The binder covered a patch of strands and adjoining loops on an SRPBCC domain-containing protein from unclassified Halobacteriales. This surface combined an exposed tryptophan, a leucine and several prolines with positively charged arginines. Against it lay a 65-residue minibinder, presenting its first helix and part of its sheet.

Target sequence: MVALRLVGTPRRPRVTYISRRRRSAVTWHLRAETTVGASPSVVWSVLVDVESYPEWNPVLRVRGDLAEGERLWALLIDRDLPPTPFRPAVTRVDPGRELRWRTTFPLGTVTAEHSFRMEPAPEGTRFVQSEWFEGSLVDPVLRRLSGSVRRVFDRMNEAMAVRAPHLADADDTEG

Starting binder sequence: MTAAQKAMEDLVDFLKEDGFTAEMYIDELKNAVAARATRKGVTYELTIMEVDENDNLAFTVKEIK

All structures and rankings here were computed, so they reflect predicted interfaces and no measured affinities.

In the starting model, the binder's first helix set A7, D10, L11 and F14 against target W73. Binder F14 and L15 met target L75, while binder E17 and D18 formed salt bridges with target R63 and R61, respectively. The binder's sheet and a nearby loop covered target prolines P82, P83, P85 and P106. Each trial introduced binder mutations into the incumbent, the best design up to that point, and was compared with it.

## Trial 1: D10W

D10W ranked lower than the starting design. The aspartate had rested against target W73, and with tryptophan in its place no reliable binding pose emerged. Two aromatic rings can stack well, but only given room and a suitable angle, so the added bulk may have been hard to accommodate. The starting design remained the incumbent.

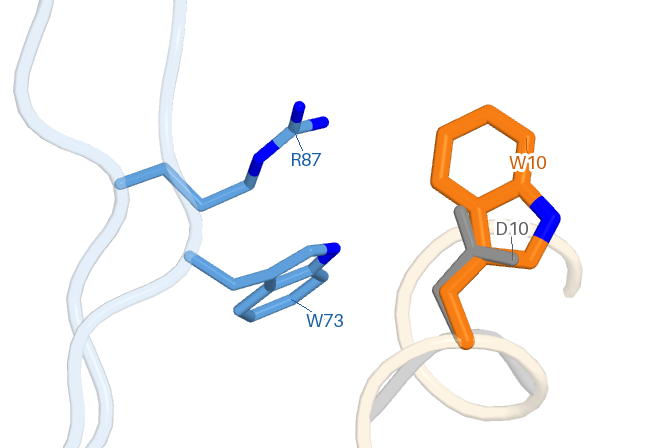
D10W near target W73 and R87, with the variant laid onto the earlier pose, the old side chain in gray, the new one in orange and target residues in blue. Throughout, dashed lines are the polar contacts of just the one model drawn; the text follows the consensus of the predictions, so the two can differ.

## Trial 2: F14Y, E17D, F20Y

Together, F14Y, E17D and F20Y ranked worse and were discarded. Binder F14 had nestled among target R61, V62, R63, W73, A74 and L75, E17 had paired with target R63, and F20 had touched target P83. The variant could not be placed with confidence. Each tyrosine added a hydroxyl that would need a partner if buried, and aspartate shortened the acid's reach, but these effects could not be separated.

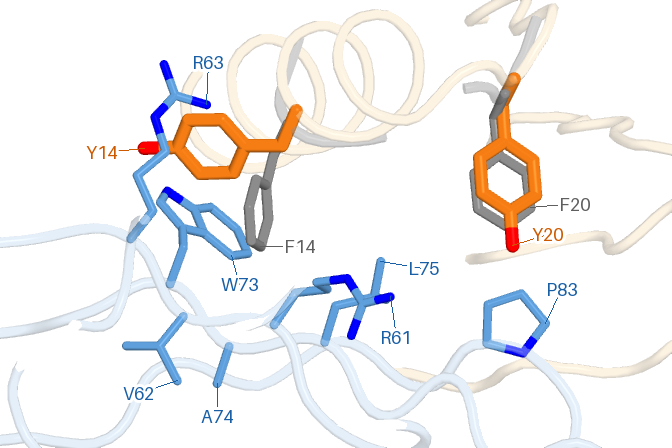
F14Y and F20Y overlaid on the earlier pose, with target R61, V62, R63, W73, A74, L75 and P83.

## Trial 3: L57Q

With L57Q, the ranking stayed about the same. The leucine, on the binder's fourth strand, had no consistent target contact, and glutamine only grazed target W73 and R87. Binder D10 also lost its packing against W73. Position 57 appeared to contribute little in this design, and leucine was retained.

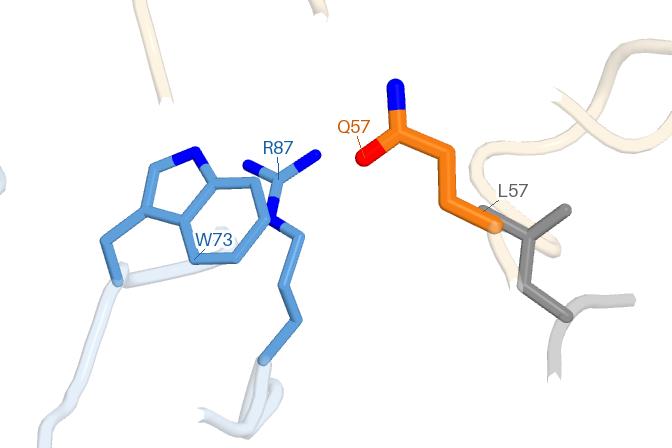
L57Q beside target W73 and R87.

## Trial 4: L11W, E17W, Y44K

The combination L11W, E17W and Y44K ranked below the incumbent. Binder L11 had fitted against target W73 and P85, E17 had bridged to target R63, and Y44 had covered target P82 and P83. No dependable pose remained. Crowding, a lost charge pair or the removal of an aromatic face from the prolines could each have contributed. None of the mutations was kept.

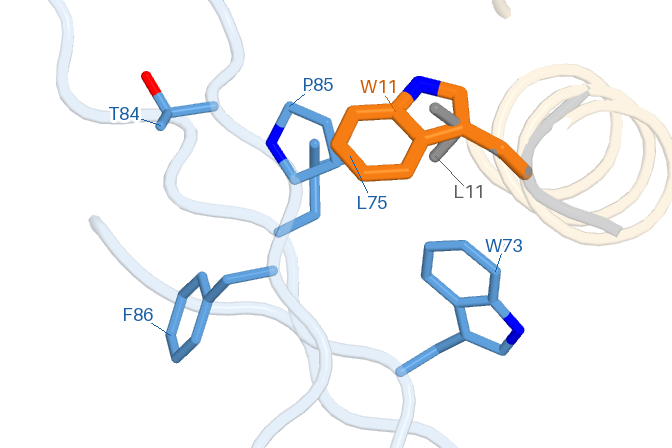
L11W superimposed on the earlier pose, with target W73, L75, T84, P85 and F86.

## Trial 5: L46Y

L46Y ranked far higher and became the incumbent. Leucine on the binder's third strand had packed against target P85. Tyrosine preserved that contact and added a hydrogen bond to the backbone of target P83. Proline-rich segments suit tyrosine because its ring can lie against a proline while its hydroxyl reaches an exposed carbonyl, and this dual role probably helped.

Contacts also shifted elsewhere. Binder N54 and D55 gained backbone hydrogen bonds to target R71, and N56 met target T104, while A7 and F59 lost packing with target W73. The gain belonged to one mutation, but may have involved this wider adjustment.

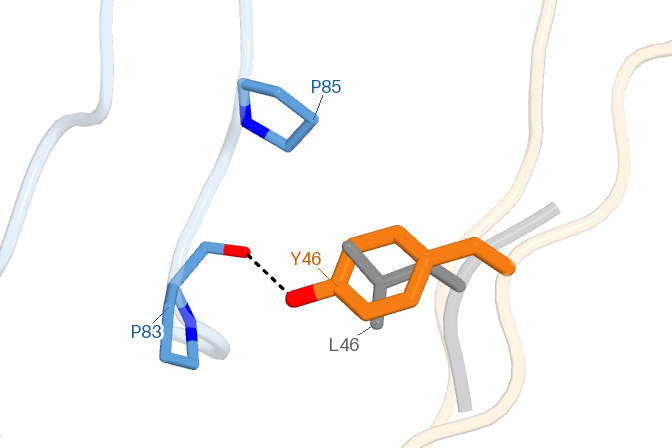
L46Y with target P83 and P85.

## Trial 6: K40D, E50L

K40D and E50L together ranked better, and both were carried forward. Position 40, in a binder loop, made no lasting target contact as either residue. On the third strand, E50 had only brushed target L107, whereas leucine packed against both P106 and L107. Binder D52 also gained contact with P106. Matching a nonpolar side chain to this nonpolar loop was the more direct explanation, although a contribution from the charge reversal at 40 could not be excluded.

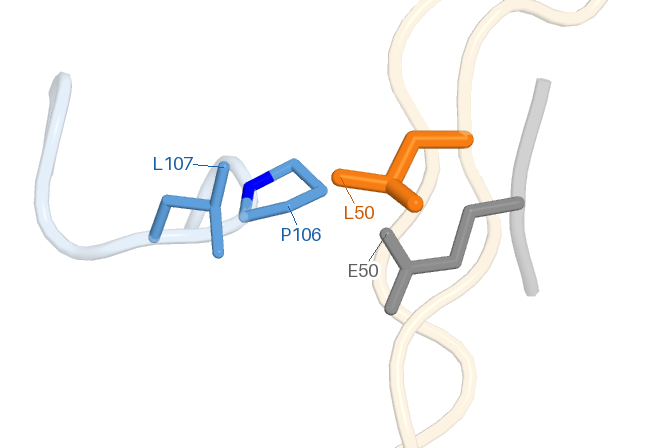
E50L next to target P106 and L107.

## Trial 7: V33P

V33P left the ranking essentially unchanged. Neither residue at this position on the binder's second strand engaged the target, though binder L50 lost its contact with target L107. Proline removes a backbone hydrogen-bond donor and often disturbs strands, so a level interface ranking offered little assurance about folding. Valine stayed.

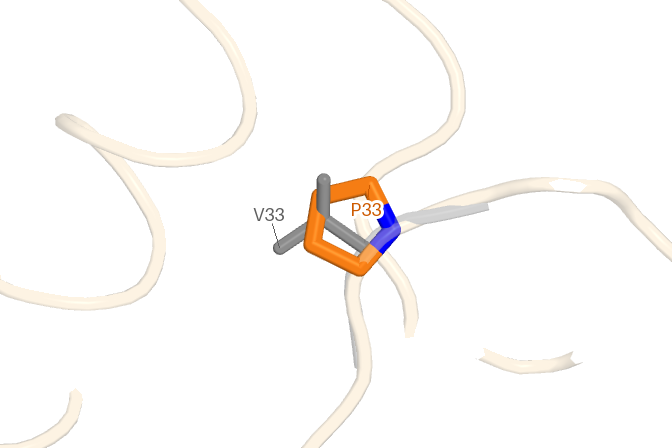
V33P, with no target residue close enough to be drawn.

## Trial 8: N31D, K62R

The pair N31D and K62R ranked about level with the incumbent and was not adopted. These positions, on the binder's second and fourth strands, stayed clear of regular target contact before and after. Adding a negative charge and exchanging one basic side chain for another apparently mattered little there.

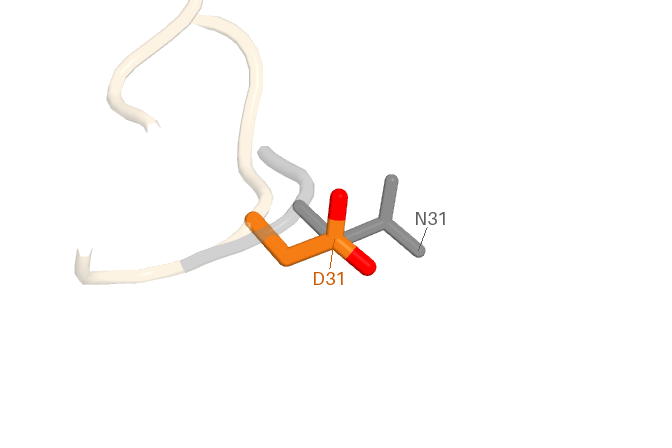
N31D, shown without target residues because none lay close enough.

## Trial 9: E9A, M49L, F59V

A design carrying E9A, M49L and F59V ranked higher, making it the new incumbent. Position 9 in the binder's helix and position 49 in its third strand had no persistent target contacts in either form. In the preceding incumbent, F59 had packed against target W73 and P85, but valine scarcely reached P85. Binder N56 also lost a hydrogen bond to target R71.

The contacts did not explain the improvement. Alanine's preference for helices or altered packing within the binder might have helped, but no mutation was tested separately.

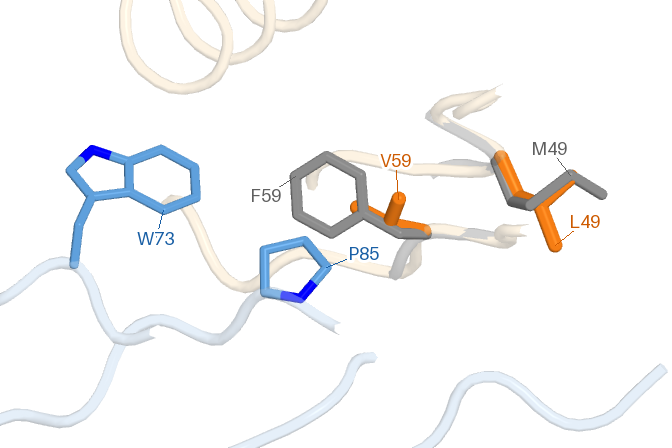
F59V and M49L, with target W73 and P85.

## Trial 10: D10E, F14W

D10E with F14W ranked far lower. Binder D10 had touched target W73 and made a backbone hydrogen bond to target R63. Glutamate lost that bond but kept the packing, adding a hydrogen bond to W73 and a salt bridge to target R87. Tryptophan at 14 touched the same residues as phenylalanine, while binder D18 lost packing with target R61.

New polar contacts therefore did not guarantee a better design. The larger ring or the longer acid may have disturbed the seating of the helix, and both were rejected.

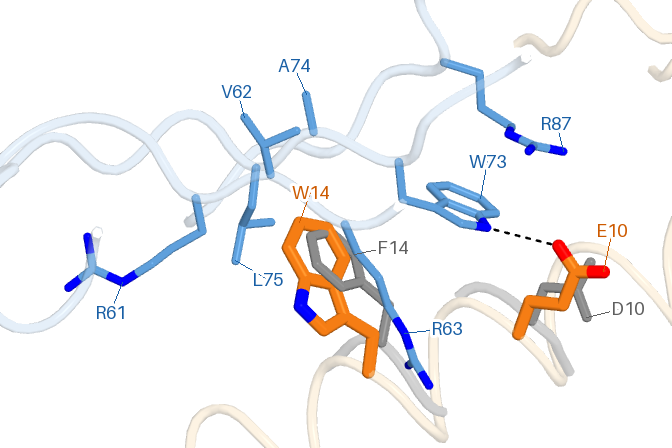
F14W and D10E among target R61, V62, R63, W73, A74, L75 and R87.

## Trial 11: A7Q, Y46R, L57V

Introducing A7Q, Y46R and L57V gave a much worse ranking, so the incumbent stood. Binder A7 had lightly touched target W73, Y46 had engaged target P83 and P85, and L57 by now packed against target W73 and R87. The variant yielded no trustworthy pose. Given trial 5, losing tyrosine was a plausible cause, since flexible, charged arginine is a poor substitute for an aromatic ring. The other mutations could have shared responsibility.

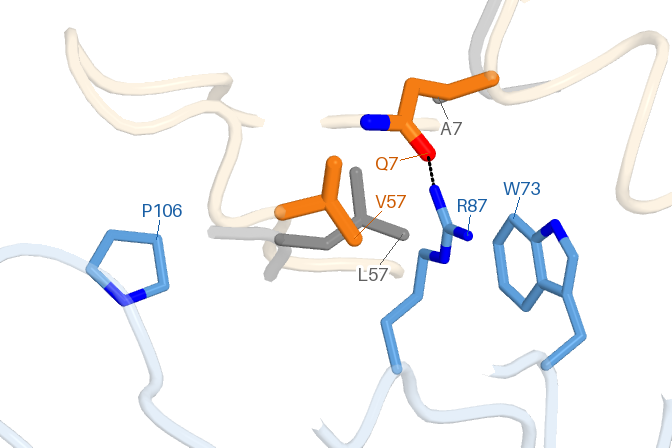
L57V and A7Q near target W73, R87 and P106.

## Trial 12: L11Q, E17Y, Y44D

L11Q, E17Y and Y44D ranked far below the incumbent and were dropped. They replaced the binder's nonpolar contact with target W73 and P85, its salt bridge to target R63, and its aromatic cover over target P82 and P83. The prediction gave no convincing placement. Polar groups at 11 and 44 probably suited those ring surfaces poorly, though neither was isolated here.

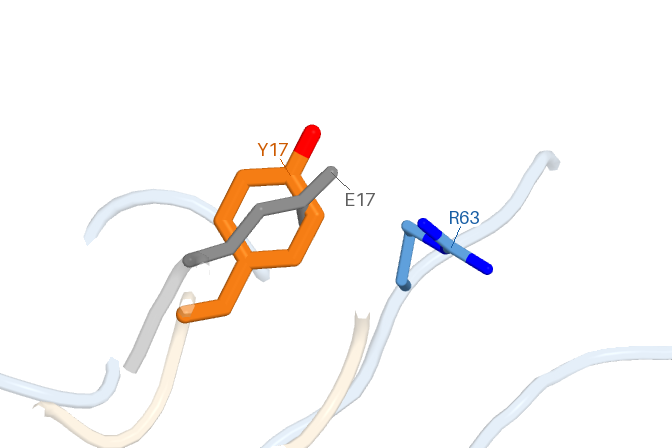
E17Y laid onto the earlier pose beside target R63.

## Trial 13: F14L, Y46L, L50E

The set F14L, Y46L and L50E ranked much lower and was not kept. Leucine at 14 retained target W73 and L75 but no longer reached R61, V62, R63 or A74. The reversion at 46 kept target P85 but lost the hydrogen bond to P83, and that at 50 kept target P106 but lost L107. Binder D10 also lost its backbone bond to R63. Small gains at binder A7, N56 and V59 evidently did not compensate for thinner coverage across the site.

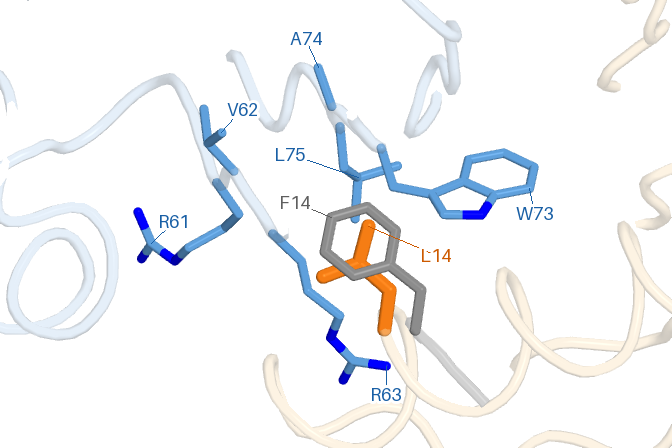
F14L with target R61, V62, R63, W73, A74 and L75.

## Trial 14: L11H

On its own, L11H ranked far worse. Histidine still touched target W73 and P85, as leucine had. Elsewhere, binder D10 lost its backbone bond to target R63 and L57 left target R87, while N56 bonded to target R71 and V59 packed against P85. A flat, polar ring probably filled the space between tryptophan and proline less well than a branched hydrocarbon. Leucine remained.

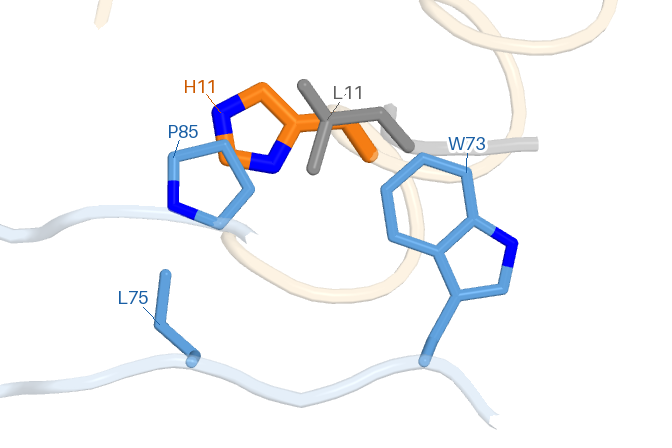
L11H beside target W73, L75 and P85.

## Trial 15: L11K

L11K ranked far lower than the incumbent and was set aside. Lysine preserved leucine's contacts with target W73 and P85 and added a hydrogen bond to the P85 backbone. The helix contacts rearranged, however. Binder F14 and L15 gained P85 while losing target V62 and L75, respectively, D18 gained L75, and D10 lost its bond to target R63. One hydrogen bond was probably too little to repay placing a charge in nonpolar surroundings.

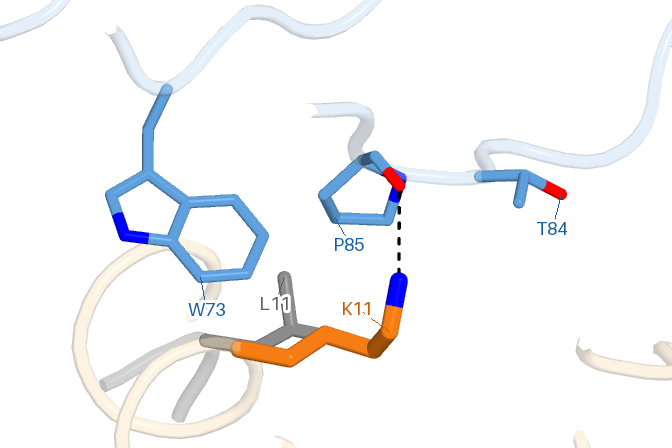
L11K with target W73, T84 and P85.

## Trial 16: N54D, L57W, T60W

Combining N54D, L57W and T60W produced a far worse ranking. In a binder loop, N54 had formed a backbone hydrogen bond to target R71, which aspartate hardly touched despite its complementary charge. Tryptophan at 57 met target W73 and R87, just as leucine had, and position 60 remained out of steady contact. Binder V59 gained target P85, but D10 lost its bond to target R63 and F14 lost target R61. Added bulk or an altered loop may have shifted the fit. The incumbent was unchanged.

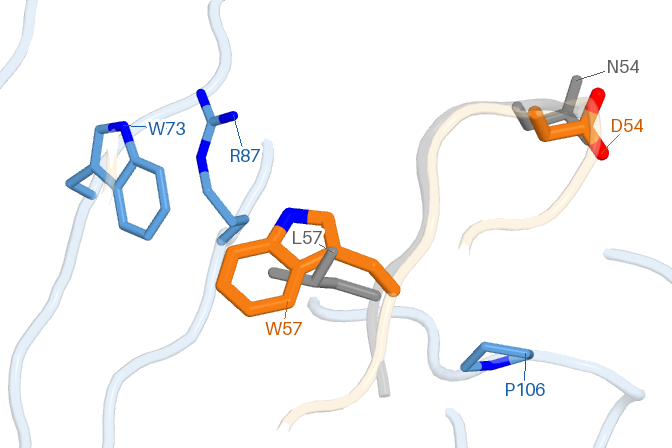
L57W and N54D near target W73, R87 and P106.

## Trial 17: F14A, L50E

F14A paired with L50E ranked much worse, and neither was retained. Binder F14 had spanned the strand surface around target W73, while L50 had covered target P106 and L107. No well-defined pose was predicted afterward. Shrinking the ring to a methyl group and charging the other position likely weakened two separate nonpolar contacts, in unknown proportions.

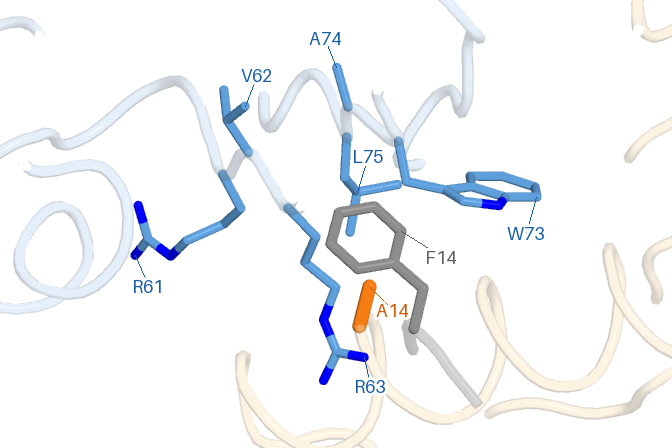
F14A amid target R61, V62, R63, W73, A74 and L75.

## Trial 18: E17Q

For E17Q, the ranking was about the same, and glutamate stayed. The binder's salt bridge to target R63 gave way to only a glancing contact. The bridge thus appeared dispensable, perhaps because water competes effectively for exposed charges. Its loss alone was therefore unlikely to explain trials 2, 4 and 12.

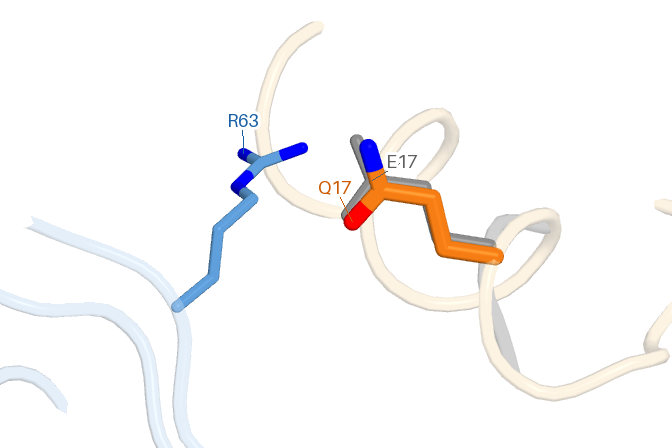
E17Q next to target R63.

## The final design

The best design overall came from trial 9 and carried E9A, K40D, L46Y, M49L, E50L and F59V. It ranked far higher than the start, with a confidently predicted interface.

Final binder sequence: MTAAQKAMADLVDFLKEDGFTAEMYIDELKNAVAARATRDGVTYEYTILLVDENDNLAVTVKEIK

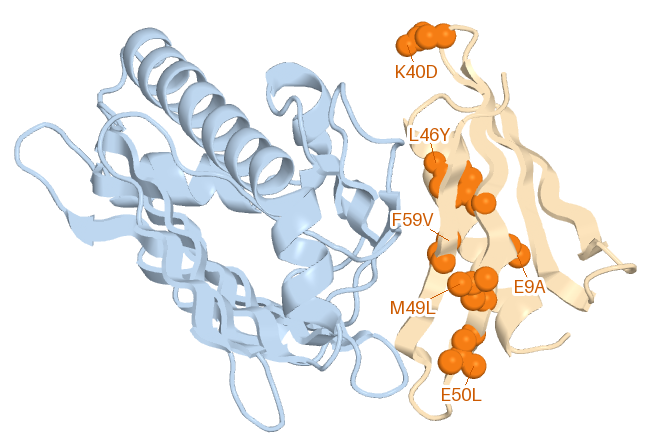
The final complex, with the target in pale blue, the binder in pale orange and side chains differing from the start as orange spheres.

## What the target wanted

The predictions favored nonpolar coverage of the target's tryptophan and prolines, supported by well-placed backbone hydrogen bonds. The clearest preferences were binder Y46, lying on target P85 and bonding to P83, and binder L11, fitted against target W73 and P85. Phenylalanine at 14 and leucine at 50, the latter facing target P106 and L107, were also favored, although that evidence came from combined mutations.

Around these, binder L15 met target L75, F20 and Y44 covered the P82–P83 segment, L57 lay against W73 and R87, and N54 and D55 made backbone bonds to R71. Binder D18 paired with target R61 but was never varied, while position 17 tolerated neutral glutamine.

The predictions disfavored polar or charged residues at 11, tryptophan at 10, and combinations that resized F14 or replaced Y44 or Y46. Overall, they favored side chains matched in size and polarity to their surroundings over extra bulk or added polar contacts that came at the expense of the existing fit.